# Substitutions in a minibinder for a DUF2949 domain-containing protein

The target is a DUF2949 domain-containing protein from Cyanophyceae.

Target sequence: MPEPTHLIQFLTDELQVSSNSIALALQHCEQSPNLLPIVLWQYGLINLTELEQTFDWMAASTCVVSNLHYICPS

Starting binder: LRKYRRMFARLLREQTALSPEMRRKFMANFDRALAKFARFIEARGGMSEAEKDRIMGKIIRFFRAVIQEWIANN

In silico complex, binder last:
């Protein structure tokens, strides 16, 4: 499963989520990284406002590879 | 969470550019995400119905954006 590089970059740069937190959350995504923000929220690593910001960013993103792998696995 | 599934199903039926097979794949992916979200809401607790509606709306908007991007590239 490709890494969600653009999503991770947003989380670190805009929301200042640590690399360790992201690595932990990725272990719990079961190779379905479309739920990475929800897993982060589940563990309290981001709050609800930050979760909403993340989905807003994801919807506005034009990065086809990252978004397509979330919804339509080949 | 049954209303969000119905909303997404309606959205998929409106996407005349999608084959029936692609509609089924997108619906299956949404169902998996919805099931995970429902479990995480139950585990976290404390989320109001208004908060659930707000975040689910953003999640559906994200799935819609991915579908539109897939159509644009196919």
């Amino acid at each position: 499963m490709p890494e969600p590089t653009h999503l991770i970059q947003f989380l670190t740069d805009e929301l200042q989520v640590s690399s360790n937190s992201i690595a932990l959350a990725l272990q719990h995504c079961e190779q379905s990284p479309n739920l990475l923000p929800i897993v982060l929220w589940q563990y309290g690593l981001i709050n609800l406002t930050e979760l909403e910001q993340t989905f807003d960013w994801m919807a506005a993103s034009t990065c086809v590879v990252s978004n397509l792998h979330y919804i339509c696995p080949s | 969470l049954r209303k969000y599934r119905r909303m997404f199903a309606r959205l998929l039926r409106e996407q005349t550019a999608l084959s029936p097979e692609m509609r089924r794949k997108f619906m299956a992916n949404f169902d998996r995400a919805l099931a995970k979200f429902a479990r995480f809401i139950e585990a976290r607790g404390g989320m109001s119905e208004a908060e659930k509606d707000r975040i689910m709306g953003k999640i559906i908007r994200f799935f819609r954006a991915v579908i539109q991007e897939w159509i644009a590239n196919n």

All structures and binding effects here are computed predictions, not experimental measurements.

## Histidine in place of Phe62

Phe62, in the binder's third helix, nestles among the target's Phe55, Met58, Ala59, Asn67 and Ile71. Does histidine here sacrifice binding strength?

Yes, predicted strength falls sharply, and no reliable bound arrangement emerges. Histidine is probably too polar for this largely hydrophobic patch.

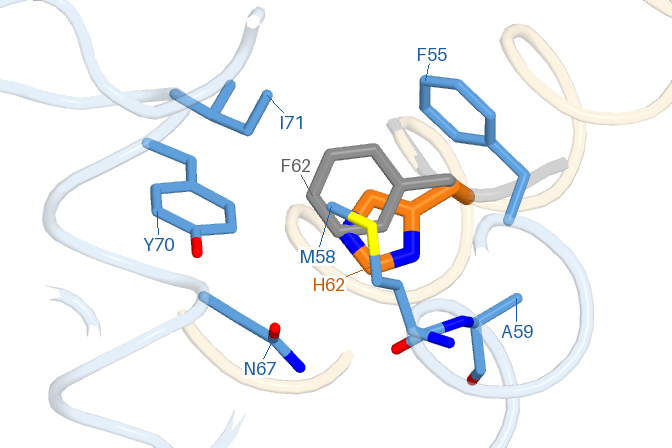
Histidine (orange) in place of Phe62 (gray), overlaid on the earlier pose, with target residues including Phe55, Met58 and Ile71 in blue. These views use one predicted model apiece and draw its polar contacts as dashes; some don't hold up in repeat predictions, and the text doesn't count them.

## Glutamate in place of Arg44

Arg44, in the binder's second helix, rests against target Trp41 and hydrogen-bonds to its backbone. Would the binder bind better or worse with glutamate here?

Much worse, in the prediction, with its placement uncertain. Glutamate is shorter and cannot donate that hydrogen bond, which may explain the loss.

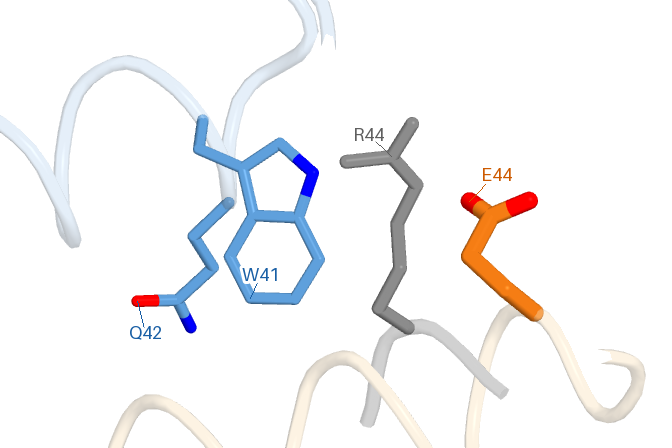
Glutamate in place of Arg44, with target Trp41 and Gln42.

## Leucine in place of Lys58, serine in place of Asn73

In the binder's third helix, Lys58 touches target Glu52 and forms a salt bridge with target Asp56, while Asn73 has no lasting contact. Suppose both substitutions were present. Would this become a poorer binder?

Yes, a far poorer one is predicted, with no dependable pose. Losing the salt bridge is a plausible cause, though neither substitution is tested alone.

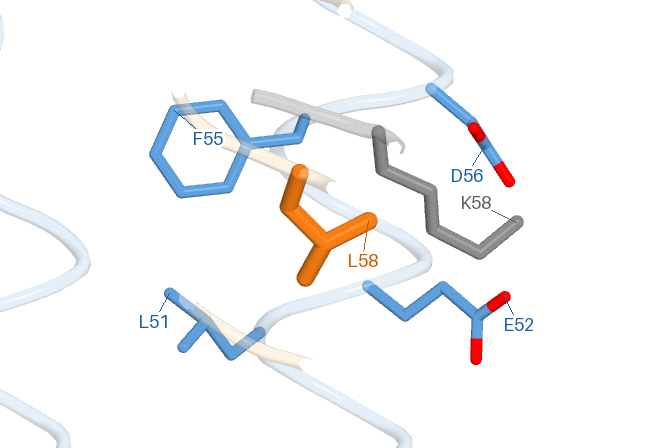
Leucine in place of Lys58, with target Glu52, Phe55 and Asp56.

## Isoleucine in place of Arg44, valine in place of Ala65

Binder Arg44 meets target Trp41, and Ala65, in the binder's third helix, sits against target Ala59. Does this pair of substitutions cost binding strength?

Yes, the predicted cost is large, and the binder cannot be placed reliably. Isoleucine lacks arginine's hydrogen-bonding group and valine may crowd the target, so either could be responsible.

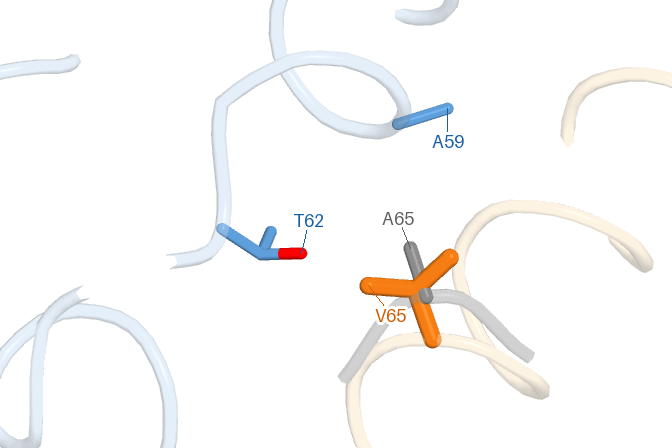
Valine in place of Ala65, with target Ala59 and Thr62.

## Methionine in place of Arg44

Binder Arg44 offers target Trp41 both a packing surface and a hydrogen bond. Would binding be better or worse with methionine here?

Far worse, as modelled, and the pose is unresolved. Methionine is long and flexible but, like glutamate and isoleucine, has no side-chain donor. The starting design therefore seems to depend on arginine's polar tip.

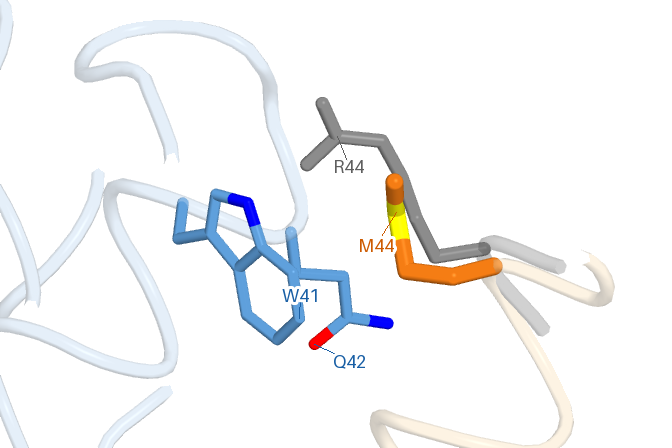
Methionine in place of Arg44, with target Trp41 and Gln42.

## Aspartate in place of Phe62, leucine in place of Trp70

Binder Phe62 covers the patch around target Phe55 and Met58, while Trp70, further along the third helix, only grazes target Leu68 and Cys72. Would these substitutions make a poorer binder?

Yes, a much poorer one is expected, and no convincing complex appears. Burying aspartate's charge among hydrophobic residues is probably costly, although leucine may contribute.

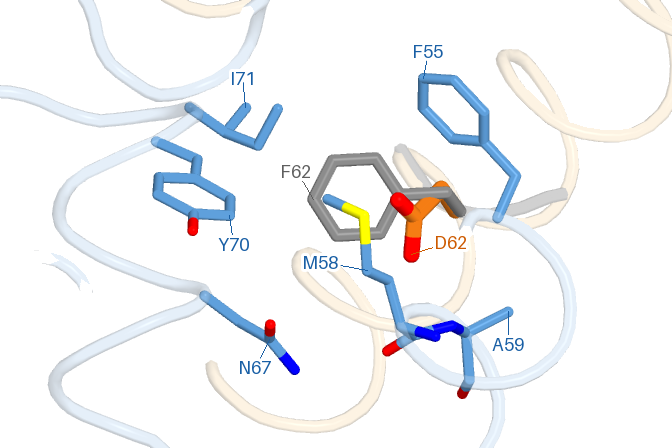
Aspartate in place of Phe62, overlaid on the earlier pose, with target Phe55, Met58 and Ile71.

## Methionine in place of Ile59, tryptophan in place of Phe62

Ile59 and Phe62, a turn apart in the binder's third helix, both lean on target Phe55. Does replacing them this way sacrifice strength?

Yes, predicted strength declines, and the bound position is uncertain. Both new side chains are hydrophobic, which suggests that shape also matters at one or both positions.

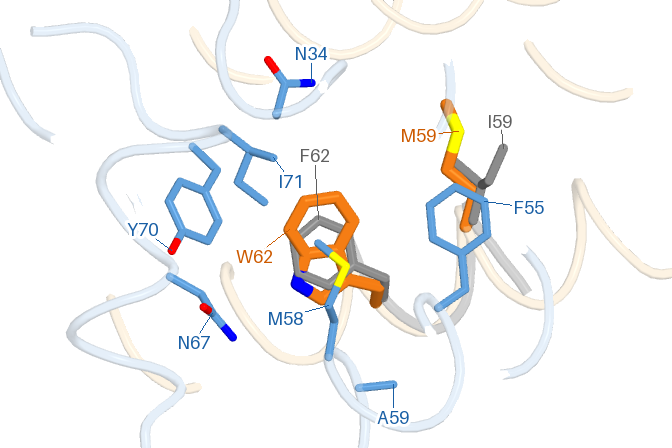
Methionine in place of Ile59 and tryptophan in place of Phe62, with target Phe55, Met58 and Ile71.

## Alanine in place of Arg54, isoleucine in place of Ala65

From the binder's third helix, Arg54 forms a salt bridge with target Glu52, and Ala65 touches target Ala59. Would this mutant bind better or worse?

Much worse, by prediction, with no settled pose. Alanine cannot keep the salt bridge and isoleucine may be too bulky, but their effects cannot be separated.

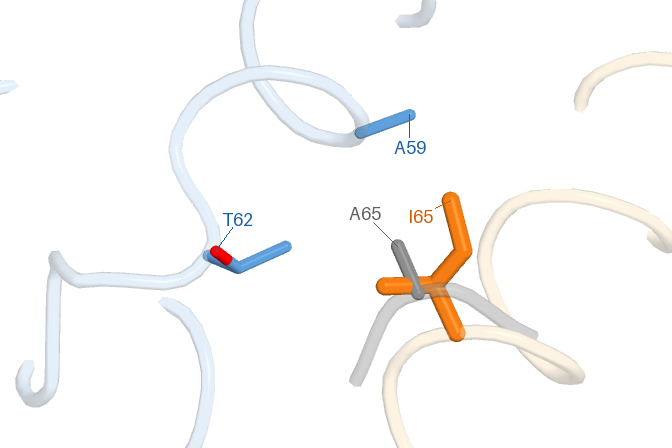
Isoleucine in place of Ala65, with target Ala59 and Thr62.

## Tyrosine in place of Phe63

Phe63, in the binder's third helix, lies against target Ile71. Suppose tyrosine were present. Would this be a poorer binder than the starting design?

No, a far better one is predicted. Tyr63 keeps that contact and adds a hydrogen bond to target Asn34, while binder Asn29 gains hydrogen bonds to target Ser32 and Asn34. The hydroxyl probably anchors a polar network while the ring preserves packing. The gain comes even though binder Arg44 loses its bond to the target backbone. This mutant becomes the best design so far and is carried forward.

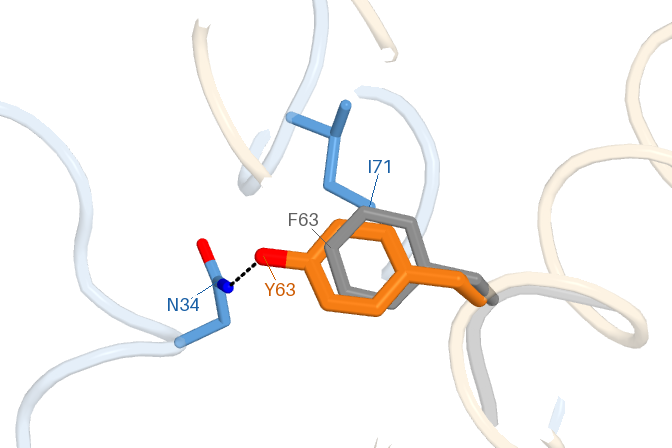
Tyrosine in place of Phe63, with target Asn34 and Ile71.

## Glutamine in place of Tyr63

Binder Tyr63 hydrogen-bonds to target Asn34 and presses against target Ile71. Does glutamine here give up binding strength?

Yes, a great deal in the prediction. Gln63 only brushes target Ile71 and makes no bond to target Asn34, and binder Asn29 loses its new hydrogen bonds. Polarity alone seems insufficient without the ring's reach and surface.

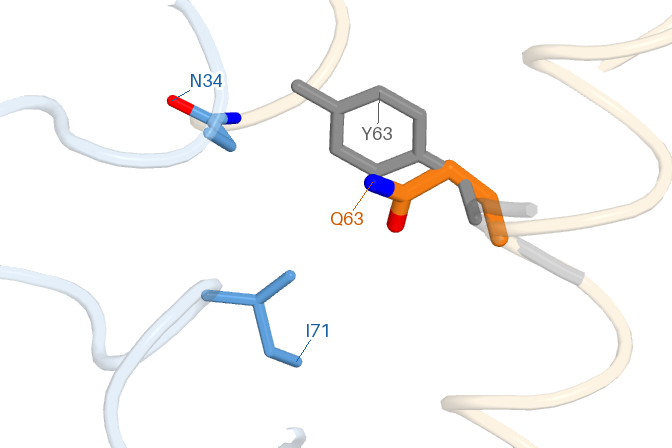
Glutamine in place of Tyr63, with target Asn34 and Ile71.

## Lysine in place of Glu51

Glu51, early in the binder's third helix, touches target Leu48. Would the binder bind better or worse with lysine here?

Worse, as computed. Lys51 still touches the same residue, and the contacts do not explain the decline.

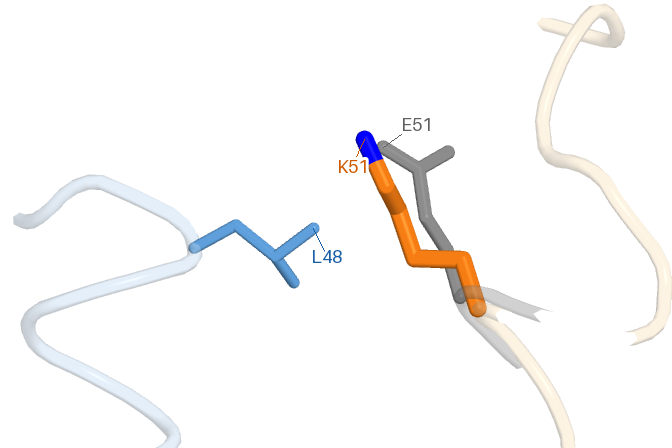
Lysine in place of Glu51, with target Leu48.

## Valine in place of Ile41, phenylalanine in place of Glu69

Ile41, in the binder's second helix, skims target Trp41, and Glu69, in its third, contacts target Val64. Suppose both were replaced. Would the binder be poorer?

Yes, far poorer in the prediction, with no trustworthy placement. A bulky ring may fit badly at position 69, or valine may loosen the binder's own packing.

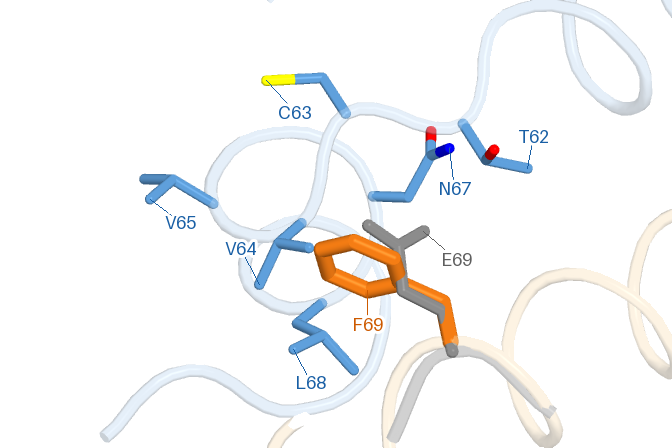
Phenylalanine in place of Glu69, overlaid on the earlier pose, with target Val64, Val65 and Leu68.

## Lysine in place of Arg23, aspartate in place of Glu69

Arg23, in the binder's second helix, has no persistent target contact, while binder Glu69 rests on target Val64. Do these substitutions sacrifice binding strength?

No, predicted strength improves. Lys23 also lacks a regular partner, but Asp69 lies against target Val65 and Ser66. Binder Arg32 gains a salt bridge with target Glu30, and binder Phe26 and Phe62 reach target Leu68 and Val64, respectively. The shorter aspartate may let the surfaces settle closer, though neither substitution can be credited alone. Both join Tyr63 in the best design so far.

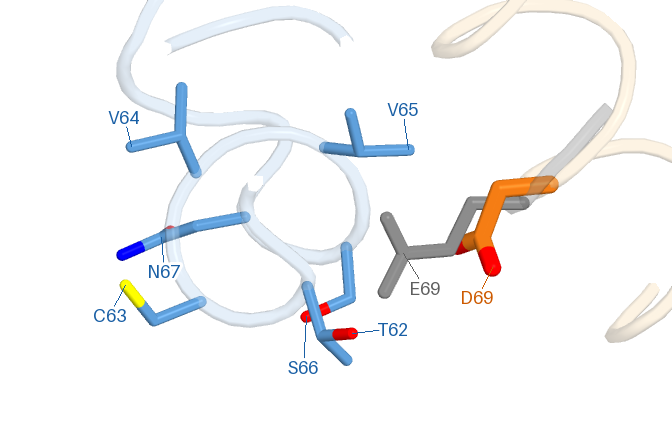
Aspartate in place of Glu69, with target Val64, Val65 and Ser66.

## Valine in place of Arg32

Arg32, in the binder's second helix, pairs its charge with target Glu30 and hydrogen-bonds to target Ser32. Would binding be better or worse with valine?

Far worse, as modelled. Val32 makes only glancing contact with target Leu35, and binder Asn29 loses its bonds to target Ser32 and Asn34. A short, nonpolar side chain apparently cannot support this polar network.

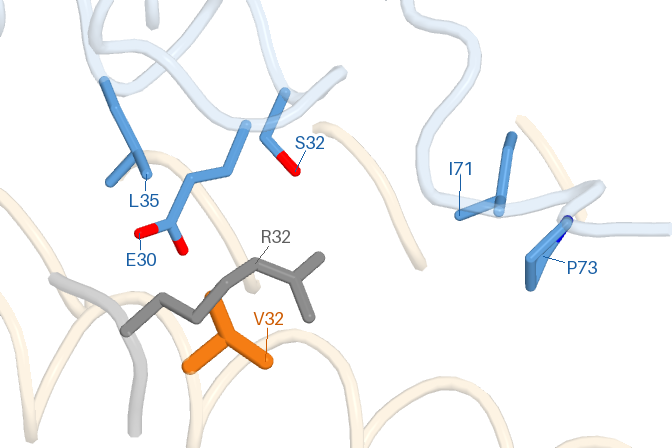
Valine in place of Arg32, with target Glu30, Ser32 and Leu35.

## Histidine in place of Arg54, leucine in place of Ile59

Binder Arg54 forms a salt bridge with target Glu52, and binder Ile59 abuts target Phe55. With both substitutions present, would this become a poorer binder?

Yes, a much poorer one is predicted. His54 trades the salt bridge for a hydrogen bond. Leu59 still meets target Phe55, but binder Phe62 loses touch with target Phe55 and Val64. Weaker charge pairing, disturbed packing or both could account for the drop.

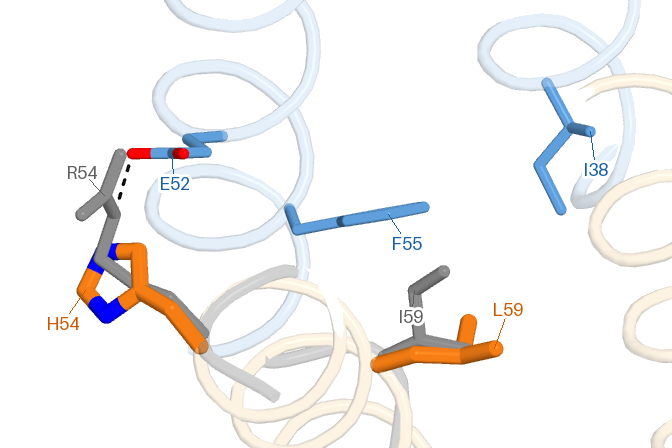
Histidine in place of Arg54 and leucine in place of Ile59, with target Ile38, Glu52 and Phe55.

## Arginine in place of Glu51

In the best design so far, Glu51 touches target Leu48. Does arginine here sacrifice binding strength?

No, predicted strength is roughly preserved, though the pose is different and Arg51 has no stable target contact. Given lysine's decline in an earlier background, charge alone seems a poor guide here. The substitution is not carried forward.

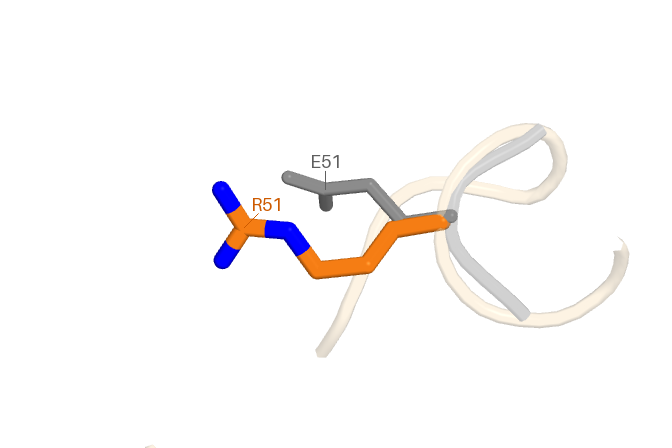
Arginine in place of Glu51, with the earlier binder overlaid on the new pose and no target residue near enough to draw.

## Glutamate in place of Met47

Met47, in the loop between the binder's second and third helices, lies against target Trp41 and Leu48. Would the binder bind better or worse with glutamate?

Worse, the prediction suggests. The pose shifts, and Glu47 keeps contact with target Trp41 but not Leu48. A carboxylate probably suits this hydrophobic surface less well than methionine.

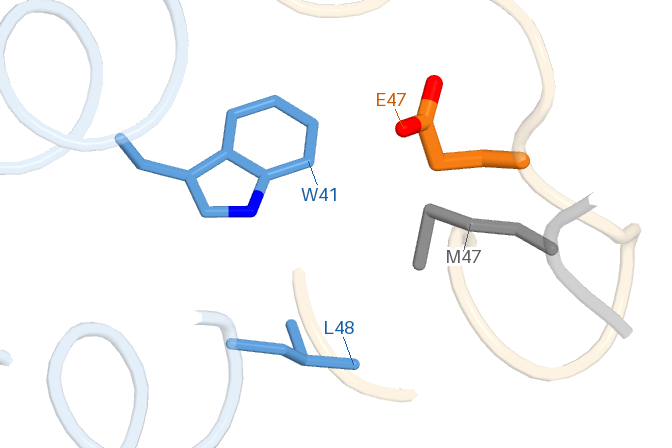
Glutamate in place of Met47, with target Trp41 and Leu48.

## Threonine in place of Ala33, histidine in place of Phe62

Ala33, in the binder's second helix, lightly touches target Leu35 and Ile38. Binder Phe62 now contacts target Asn34, Phe55, Met58, Ala59, Val64 and Ile71. Suppose both substitutions were present. Would the binder be poorer?

Yes, it is expected to be far poorer. Thr33 hydrogen-bonds to target Asn34 and meets target Leu35, but His62 retains only target Phe55, Met58 and Ala59, and binder Arg32 loses its salt bridge. Histidine is the likelier cause, given its effect alone on the starting design, though threonine may contribute.

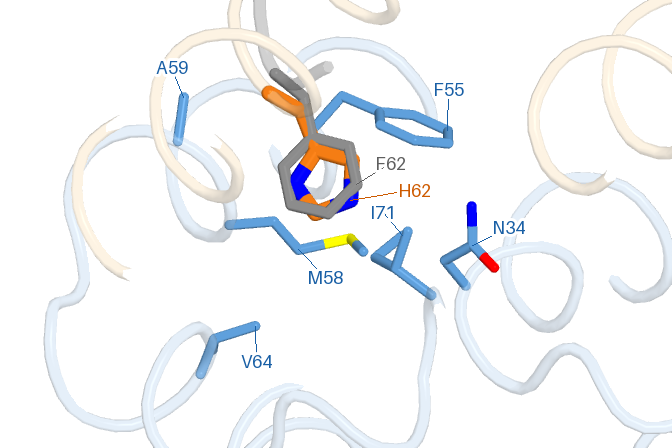
Histidine in place of Phe62, with target Phe55, Met58, Val64 and Ile71.

## What this target wants from a binder

The best design overall has lysine in place of Arg23, tyrosine in place of Phe63 and aspartate in place of Glu69. It is predicted to bind far better than the starting design, with a confidently modelled interface.

Final binder: LRKYRRMFARLLREQTALSPEMKRKFMANFDRALAKFARFIEARGGMSEAEKDRIMGKIIRFYRAVIQDWIANN

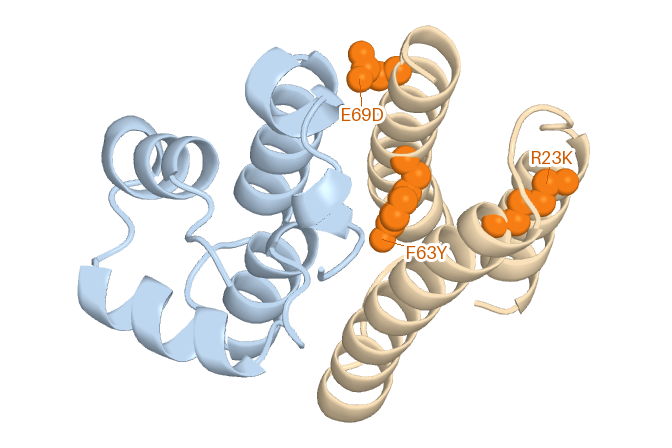
The final complex, with the target pale blue, the binder pale orange and side chains that differ from the start as orange spheres.

The predictions favor an aromatic center on the binder: phenylalanine at position 62 for the hydrophobic patch around target Phe55 and Met58, and tyrosine at 63 to cover target Ile71 while bonding to target Asn34. Binder Asn29 extends that polar network, and hydrophobic Met47 suits target Trp41 and Leu48.

Around this center, they favor long, positive side chains, with binder Arg32, Arg54 and Lys58 facing target Glu30, Glu52 and Asp56, respectively. Of these, only Arg32 is tested alone. Aspartate at binder position 69 is favored in combination with Lys23. Binder Arg44 matters in the starting design but is not among the final contacts.

The predictions discourage histidine at binder position 62, glutamine at 63, glutamate at 47, lysine at 51 and removal of the salt bridges. On the weaker evidence of paired substitutions, they also discourage aspartate or tryptophan at 62, replacing Ile59, and adding bulk at 65 or 69.